# Antibody Fv design against a HigB family toxin

The target is a type II toxin-antitoxin system HigB family toxin from Bacteroidota.

Target sequence: MIIVNQRLVDEFSFKNASTRRSLATWRKITEEAIWKKKLDVIKSFPNAKMLANNRARFEIIHNKFRLIGQIYYDQKIVEIRFIGTHNEYDKIDPSTV

Starting Fv, with heavy (HC) and light (LC) chains each numbered sequentially: VH: QVQLQQSGPGLVKPSQTLSLTCGISGDSITSTGSDWNWLRQSPSRGLEWLGRTVKYYKWVNDYAVSMKSRITINPDTSRNQFSLQLNSVTPEDTAVYYCARFSHKPTGSTLEKDMVWGRGTLVTVSS VL: QSVLTQPPSASGTPGQRVTISCSGSSSNTRIAGPNWYQQVPGKPPKLLIYYIRQRPSGVSDRFSGSKSGTSASLAISGLQSEDEADYYCEAWDVRGSEFVFGGGTKLTVL

Backbone model:
């Protein structure tokens, strides 16, 4: 997959050093994957949750941090929409960020 | 139609601050999926990205590595505009300066990229 | 020097196919989703290709993009006189958190 808005992950990794390895792993798995359907996303990340509007929620460091990507299956693109703590995630609408 | 309207002086003395403003019509500076950029172009260095300001869930600024010590880009939501300030200019900063909106728009099942550029402002740095 | 290397010039005759290359520097850690721009003299750059091979609405299918490893290419098929312009590649440099442009390629239509 091609990852769009990687800058959001880069900024978060810089500010949250504990996330750097986990986010690098997430990035590597995602870049090497080809997702054609929702099941393929779950095969790559078994703890991911599929959301409305072709979005997925990924867990980073067990569930301390959450990442939202919007998936464009035909273009093989994942657009990063949000990354934050569990508490920050509870304050946003995951379908509209 | 989205349009960008640049304003600012065309002549700046060495060691002074270059200051430009980009007004936005037909869109909001807080629009989801839009980055607000400054670029410049000169015959000797070609096209250079200087930096951006963008609203995700929060404001984010990114600056070119070579510019980080001298550059500031500020959004102004009340005036629907964004500014460039480049400190301590030299003749090497002589260029055509552009503001630009770079946007990512979902259209059906696809992610589209769209760009709107200002007309450019020639800024000459000379004593 | 530009982090992205392009040939300074390219040429072709009407109807031919021309390819313009874009390569990362020796630090080659990321050319992620290169974009391509066309610039006609006196005008701002125009987006031709984004994220390697995607075309914006209104861009001719004569323009196509590709990537192999750390190198990307813009191809122009059925070359026309109006394709005479400067062409730039651009990518996101993850290490510096910045957009970087190639030095540009002046395309001449003979």
């Amino acid at each position: 997959m091609i990852i769009v808005n990687q800058r959001l992950v880069d900024e978060f990794s810089f500010k949250n050093a504990s996330t750097r390895r986990s986010l690098a792993t997430w990035r590597k798995i995602t870049e090497e994957a080809i997702w054609k359907k929702k099941l393929d996303v779950i095969k790559s990340f078994p703890n991911a949750k599929m959301l409305a509007n072709n979005r997925a929620r990924f867990e980073i460091i067990h569930n301390k941090f959450r990442l939202i990507g919007q998936i464009y299956y035909d273009q093989k693109i994942v657009e990063i929409r949000f990354i934050g703590t569990h508490n920050e995630y509870d304050k946003i609408d995951p379908s509209t960020v | 139609q989205v349009q960008l309207q640049q304003s600012g002086p065309g002549l700046v003395k060495p060691s002074q601050t270059l200051s430009l403003t980009c007004g936005i019509s037909g869109d909001s500076i807080t629009s989801t999926g839009s980055d607000w950029n400054w670029l410049r172009q000169s015959p000797s260095r070609g096209l250079e990205w200087l930096g951006r300001t963008v609203k995700y869930y929060k404001w984010v600024n990114d600056y070119a590595v070579s510019m980080k010590s001298r550059i500031t880009i500020n959004p102004d939501t009340s005036r629907n505009q964004f500014s460039l300030q480049l400190n301590s200019v030299t003749p090497e900063d002589t260029a055509v300066y552009y503001c630009a909106r770079f946007s990512h728009k979902p259209t059906g099942s696809t992610l589209e990229k769209d760009m709107v550029w200002g007309r450019g402002t020639l800024v000459t740095v000379s004593s | 020097q530009s982090v992205l290397t392009q040939p300074p010039s390219a040429s072709g005759t009407p109807g031919q196919r021309v390819t313009i290359s874009c390569s990362g520097s020796s630090s080659n850690t990321r050319i992620a989703g290169p974009n391509w721009y066309q610039q006609v003299p006196g005008k701002p750059p125009k987006l031709l290709i984004y994220y390697i091979r995607q075309r914006p609405s209104g861009v001719s299918d004569r323009f196509s993009g590709s990537k192999s490893g750390t190198s990307a290419s813009l191809a122009i098929s059925g070359l026309q006189s109006e394709d005479e312009a400067d062409y730039y590649c651009e990518a996101w440099d993850v290490r510096g958190s910045e957009f970087v442009f190639g030095g540009g390629t002046k395309l001449t239509v003979l």

All structures and binding changes here are computed predictions, and none has been confirmed by measurement.

## The light chain and the HC loop at target Q75

The first candidate is LC R30K+Y50R+R53P. R30 sits near the like-charged target R27, framework Y50 grazes target Q75, and R53 has no stable partner. The calculation disfavors it, and the starting design remains the template. No reliable pose emerges, so the cause is unclear, though proline may distort CDR-L2.

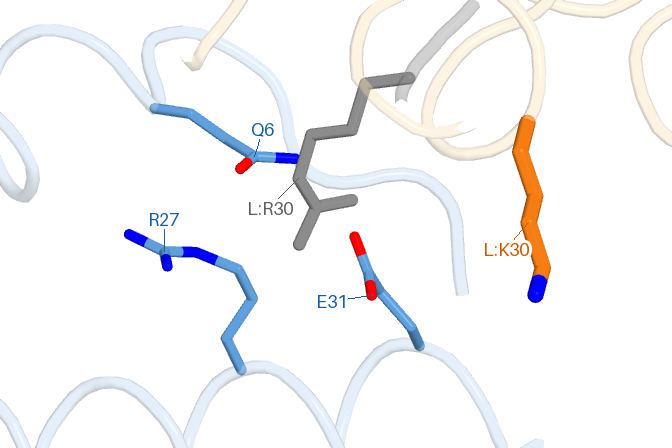
LC R30K laid onto the template's pose near target Q6, R27 and E31, with the old side chain gray, the new one orange and target residues blue. These views use one predicted model apiece and draw its polar contacts as dashes; the discussion ignores those that don't recur across predictions.

HC P106L+T110V with LC Y50V replaces a proline that brushes target Y72, a threonine resting on target Q75 and the tyrosine beside it. This set is also disfavored and is dropped. The model cannot place it with confidence. Both candidates so far remove LC Y50, which may support the nearby loops, but neither isolates it.

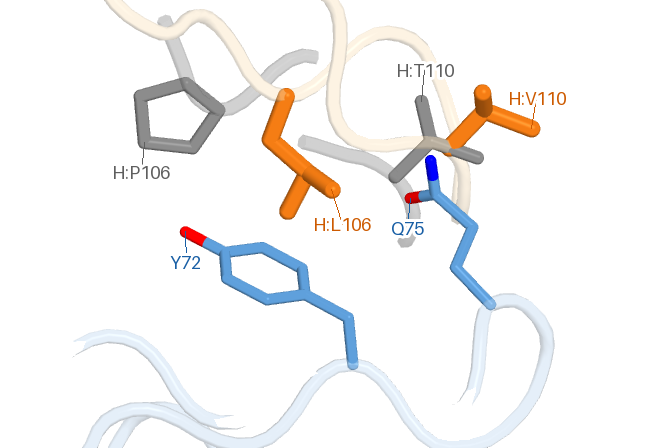
HC T110V and P106L with target Y72 and Q75.

LC W92Y changes a CDR-L3 tryptophan lying against target R7. The calculation favors it, making it the template. Tyrosine packs against target Q6 and R7 and hydrogen-bonds to D10, while HC Y56 gains contact with target N5 and HC D62 with R7. The likely advantage is a hydroxyl that reaches the helix's carboxylate while the ring preserves packing.

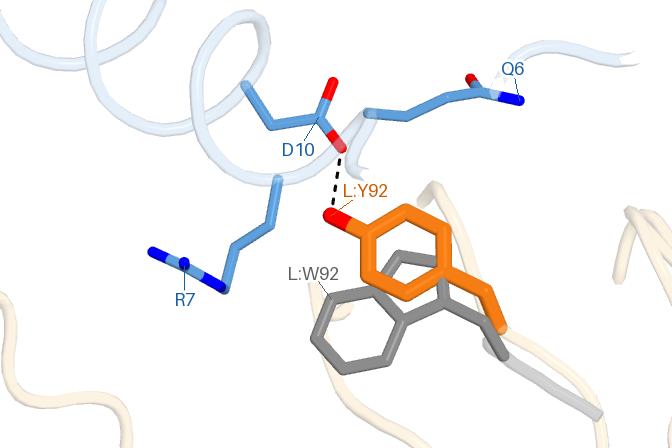
LC W92Y with target Q6, R7 and D10.

In LC A32K+Q54N+V94S, the original A32 skims target Q6, Q54 packs and hydrogen-bonds with target Q75, and V94 lightly meets target Q6, D10 and R27. The combination is strongly favored and is carried forward. LC K32 packs against target E31 and forms a salt bridge with it, while LC R30 loses its own. LC N54 keeps the Q75 hydrogen bond, and S94 stays peripheral. The new charge pair is a plausible source of the gain, but credit belongs to the set.

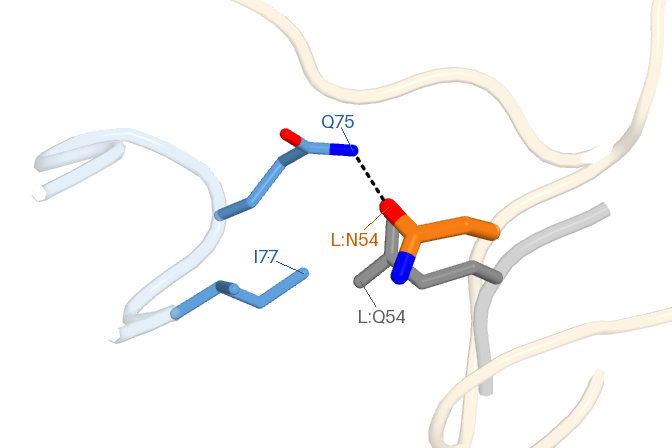
LC Q54N with target Q75 and I77.

## The target's strands and the adjoining helix

HC V60I+T110I with LC I52L alters residues packed against target R7, Q75 and I2, respectively. Favored by the calculation, this becomes the template. HC I110 and LC L52 keep their partners, HC I60 only grazes target E11, and LC N54 adds packing on Q75. Meanwhile HC R52, HC H104 and LC Y51 lose packing on target R7, V4 and I2. These contacts do not readily explain the gain.

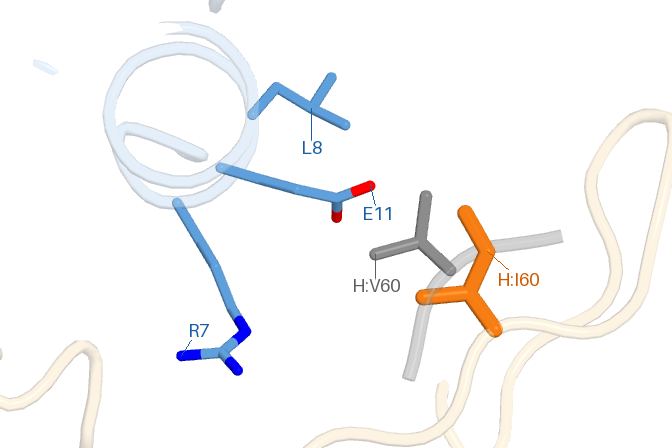
HC V60I with target R7, L8 and E11.

Next comes HC S109W+L111I with LC L52W. S109 brushes target Y72, D74 and Q75; L111 packs on Y72 and hydrogen-bonds through its backbone to Q75; L52 covers target I2. The calculation strongly disfavors the set, and the template stands. Yet HC W109 reaches target N54, HC I111 keeps its contacts and adds I77, and LC W52 still meets I2. Target R7 even gains a salt bridge with HC D35. The bulky rings or the β-branched isoleucine may impose strain that these contacts conceal.

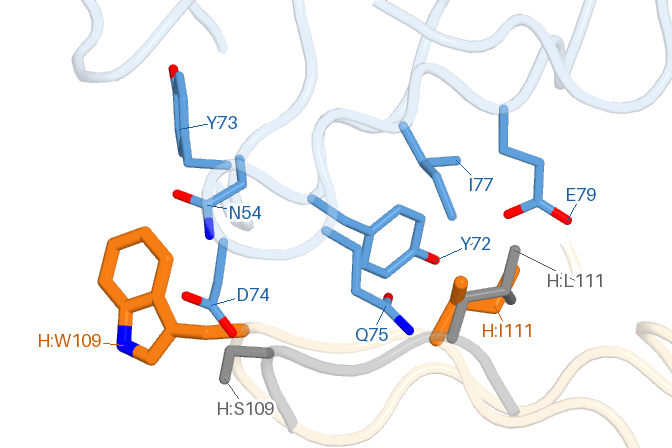
HC L111I and S109W with target N54, Y72, Y73, D74, Q75, I77 and E79.

HC L111K with LC Y51R+S97K replaces the leucine on target Y72, a tyrosine on target V4 and I77, and a serine at the edge of target R7 and D10. It is heavily disfavored and not adopted. No dependable pose is found. Putting charges against a largely hydrophobic patch probably carries a steep cost in lost hydration.

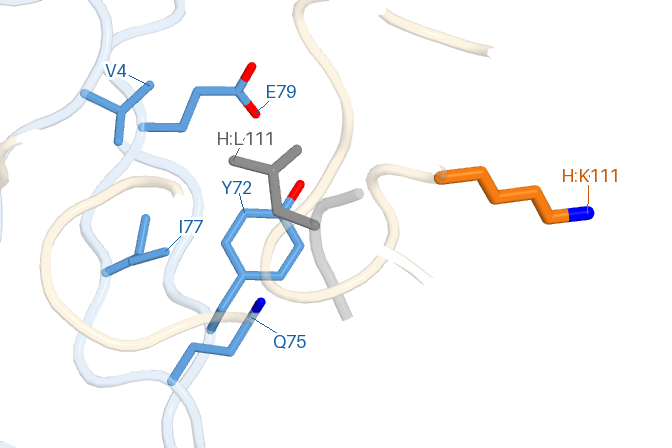
HC L111K laid onto the template's pose near target V4, Y72, Q75, I77 and E79.

HC P106T+L111Y changes two CDR-H3 neighbors of target Y72, the proline touching it lightly and the leucine firmly. The calculation disfavors the pair, leaving the template unchanged. T106 packs and hydrogen-bonds with Y72, and Y111 spans target V4, Y72 and I77, but HC I110 loses its packing on Q75. The larger ring may push the loop out of its preferred position.

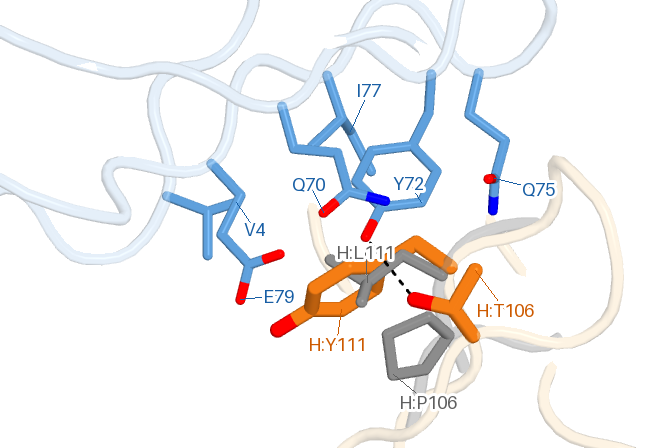
HC L111Y and P106T with target V4, Q70, Y72, Q75, I77 and E79.

With LC Y51D+N54D+S97R, the residues replaced are the tyrosine on target V4 and I77, the asparagine bonded to target Q75, and the serine near target R7 and D10. This candidate is disfavored by a wide margin and discarded. Its pose is unresolved. Charge of either sign at LC 51 has now accompanied a large predicted loss, suggesting a need for hydrophobic packing there, although both candidates also make LC 97 basic.

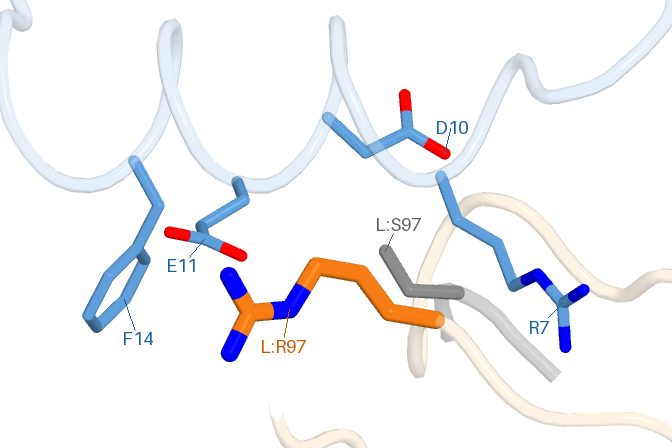
LC S97R with target R7, D10, E11 and F14.

LC R30G+L52A trims an arginine that, in the current template, again forms a salt bridge with target E31, and the leucine on target I2. The calculation disfavors it, so both residues stay. Neither replacement holds a steady contact, and LC K32 loses its packing on E31. Giving up both charge pairing and hydrophobic cover probably explains the decline.

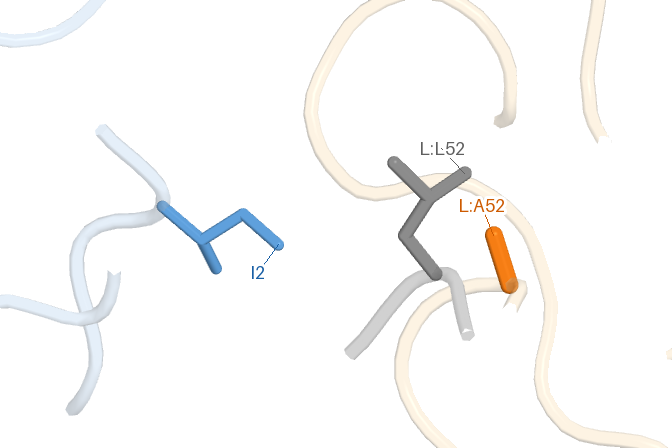
LC L52A with target I2.

## CDR-H3 and the rim of the site

HC I110T restores the starting residue where isoleucine packs on target Q75. The calculation is indifferent, and the template keeps isoleucine. Threonine makes the same contact, so either β-branched residue appears to serve. The earlier gain that included HC T110I therefore more likely came from HC V60I, LC I52L or both.

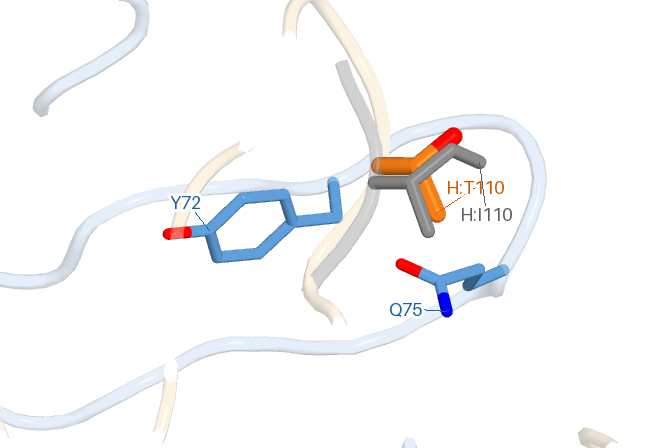
HC I110T with target Y72 and Q75.

HC V54A+P106E pairs a valine that has no stable target contact with the proline grazing target Y72. This pair is favored by the calculation and becomes the template. A54 remains out of contact, while E106 hydrogen-bonds to target Q70 and packs on Y72. Glutamate seems long enough to lie along the ring and reach the amide, though an indirect contribution from A54 cannot be excluded.

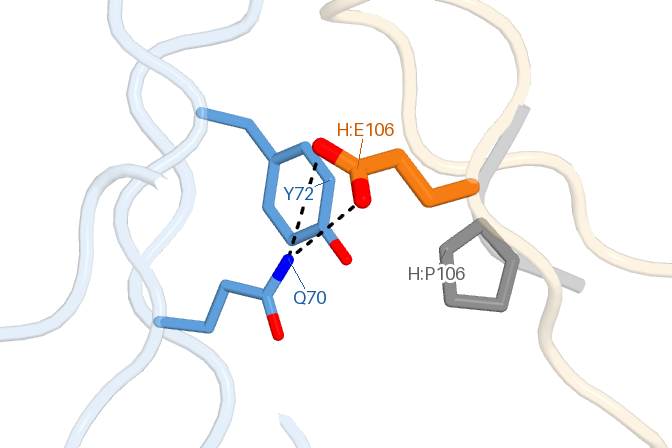
HC P106E with target Q70 and Y72.

HC S109N with LC R53N changes a serine loosely touching target N54, Y72 and Q75, and an arginine near the like-charged target K76. The result is neither favored nor disfavored, and the template is retained. HC N109 hydrogen-bonds to target N54, LC N53 has no steady partner, and LC K32 loses packing on target E31. That loss may offset any benefit, or these rim contacts may simply be worth little.

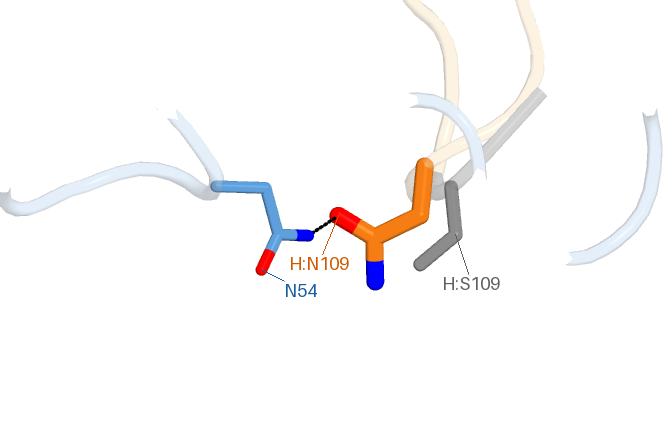
HC S109N with target N54.

HC S34A+S109N with LC L52N involves the same rim serine, a CDR-H1 serine with no steady target contact, and the leucine on target I2. The calculation disfavors this one, and it is set aside. HC A34 has no partner, and HC N109 makes no hydrogen bond here. LC N52 only grazes I2, while HC I60 loses the packing it has in the template on target L8. Weaker hydrophobic contact is the likely cost.

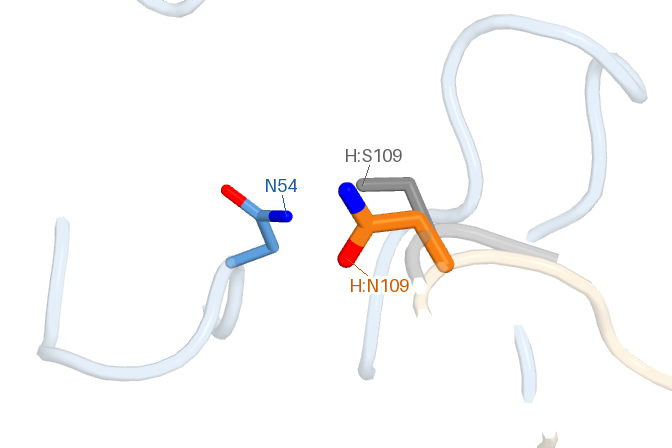
HC S109N with target N54.

HC L111F with LC L52V+S97T replaces the leucine now packed on target V4, Y72 and I77, the leucine on target I2, and the serine near target R7 and D10. The set is strongly disfavored, so the template holds. HC F111 keeps the leucine's contacts and LC T97 reaches target F14, but LC V52 scarcely meets I2. HC I110 and LC N54 both lose packing on target Q75, and HC D62 approaches the like-charged E11. As with tyrosine, a ring at HC 111 may displace its neighbors.

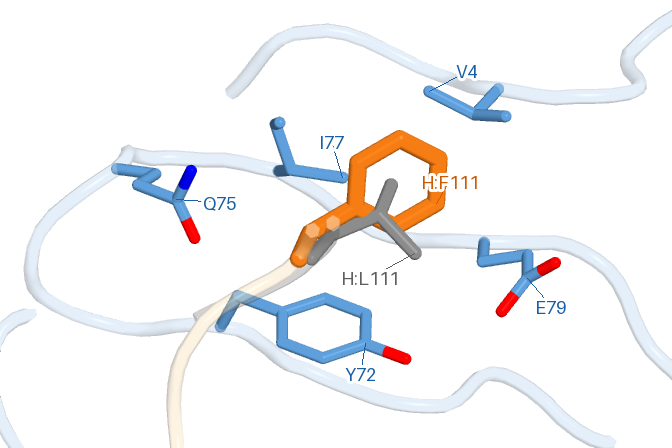
HC L111F with target V4, Y72, Q75, I77 and E79.

HC S109N with LC R53N+R95S revisits the serine near target N54 and the arginine near target K76, and also replaces a CDR-L3 arginine with no stable partner. The calculation shows no preference, and the template stays. HC N109 again bonds to target N54 and LC S94 gains a hydrogen bond to target R27, while LC N53 and S95 lack steady contacts. Exposed hydrogen bonds probably gain little over those already made with water.

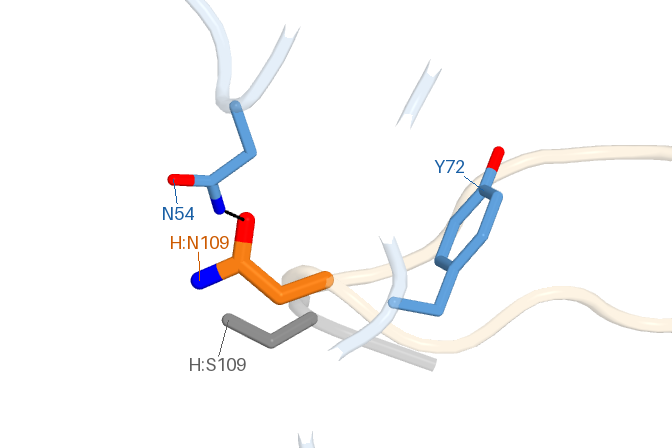
HC S109N with target N54 and Y72.

## The resulting interface

The best design carries HC V54A+V60I+P106E+T110I and LC A32K+I52L+Q54N+W92Y+V94S. The calculation strongly favors it over the start and models its interface with confidence.

Final sequence: VH: QVQLQQSGPGLVKPSQTLSLTCGISGDSITSTGSDWNWLRQSPSRGLEWLGRTAKYYKWINDYAVSMKSRITINPDTSRNQFSLQLNSVTPEDTAVYYCARFSHKETGSILEKDMVWGRGTLVTVSS VL: QSVLTQPPSASGTPGQRVTISCSGSSSNTRIKGPNWYQQVPGKPPKLLIYYLRNRPSGVSDRFSGSKSGTSASLAISGLQSEDEADYYCEAYDSRGSEFVFGGGTKLTVL

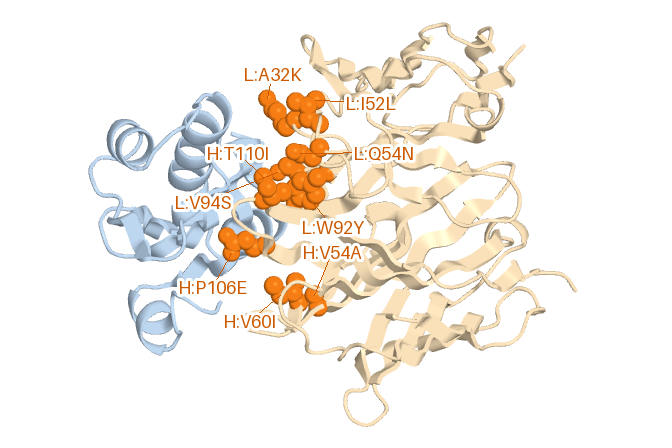
The whole final complex, with the target pale blue, the binder pale orange and side chains that differ from the start as orange spheres.

The predictions favor hydrophobic cover for the target's strands: leucine at HC 111 on V4, Y72 and I77, tyrosine at LC 51 on V4 and I77, and leucine at LC 52 on I2. Target Q75 takes hydrogen bonds from the HC 111 backbone and an amide at LC 54, plus packing from isoleucine or threonine at HC 110.

Around this patch, the favored designs offer matched polar partners: LC Y92 for target D10, a basic CDR-L1 side chain for E31, and HC E106 for Q70. The helix is also held by HC I60 on target L8 and a salt bridge from HC K58 to E11, while HC Y57 packs on target F82 and bonds to the I83 backbone. Of these residues, HC K58 and Y57 were never varied.

The predictions argue against charge at HC 111 or LC 51, rings or β-branching at HC 111, and small, polar or very bulky residues at LC 52, although each was tested only alongside other mutations. Adding rim hydrogen bonds or removing the like charge near target K76 brings no predicted net gain.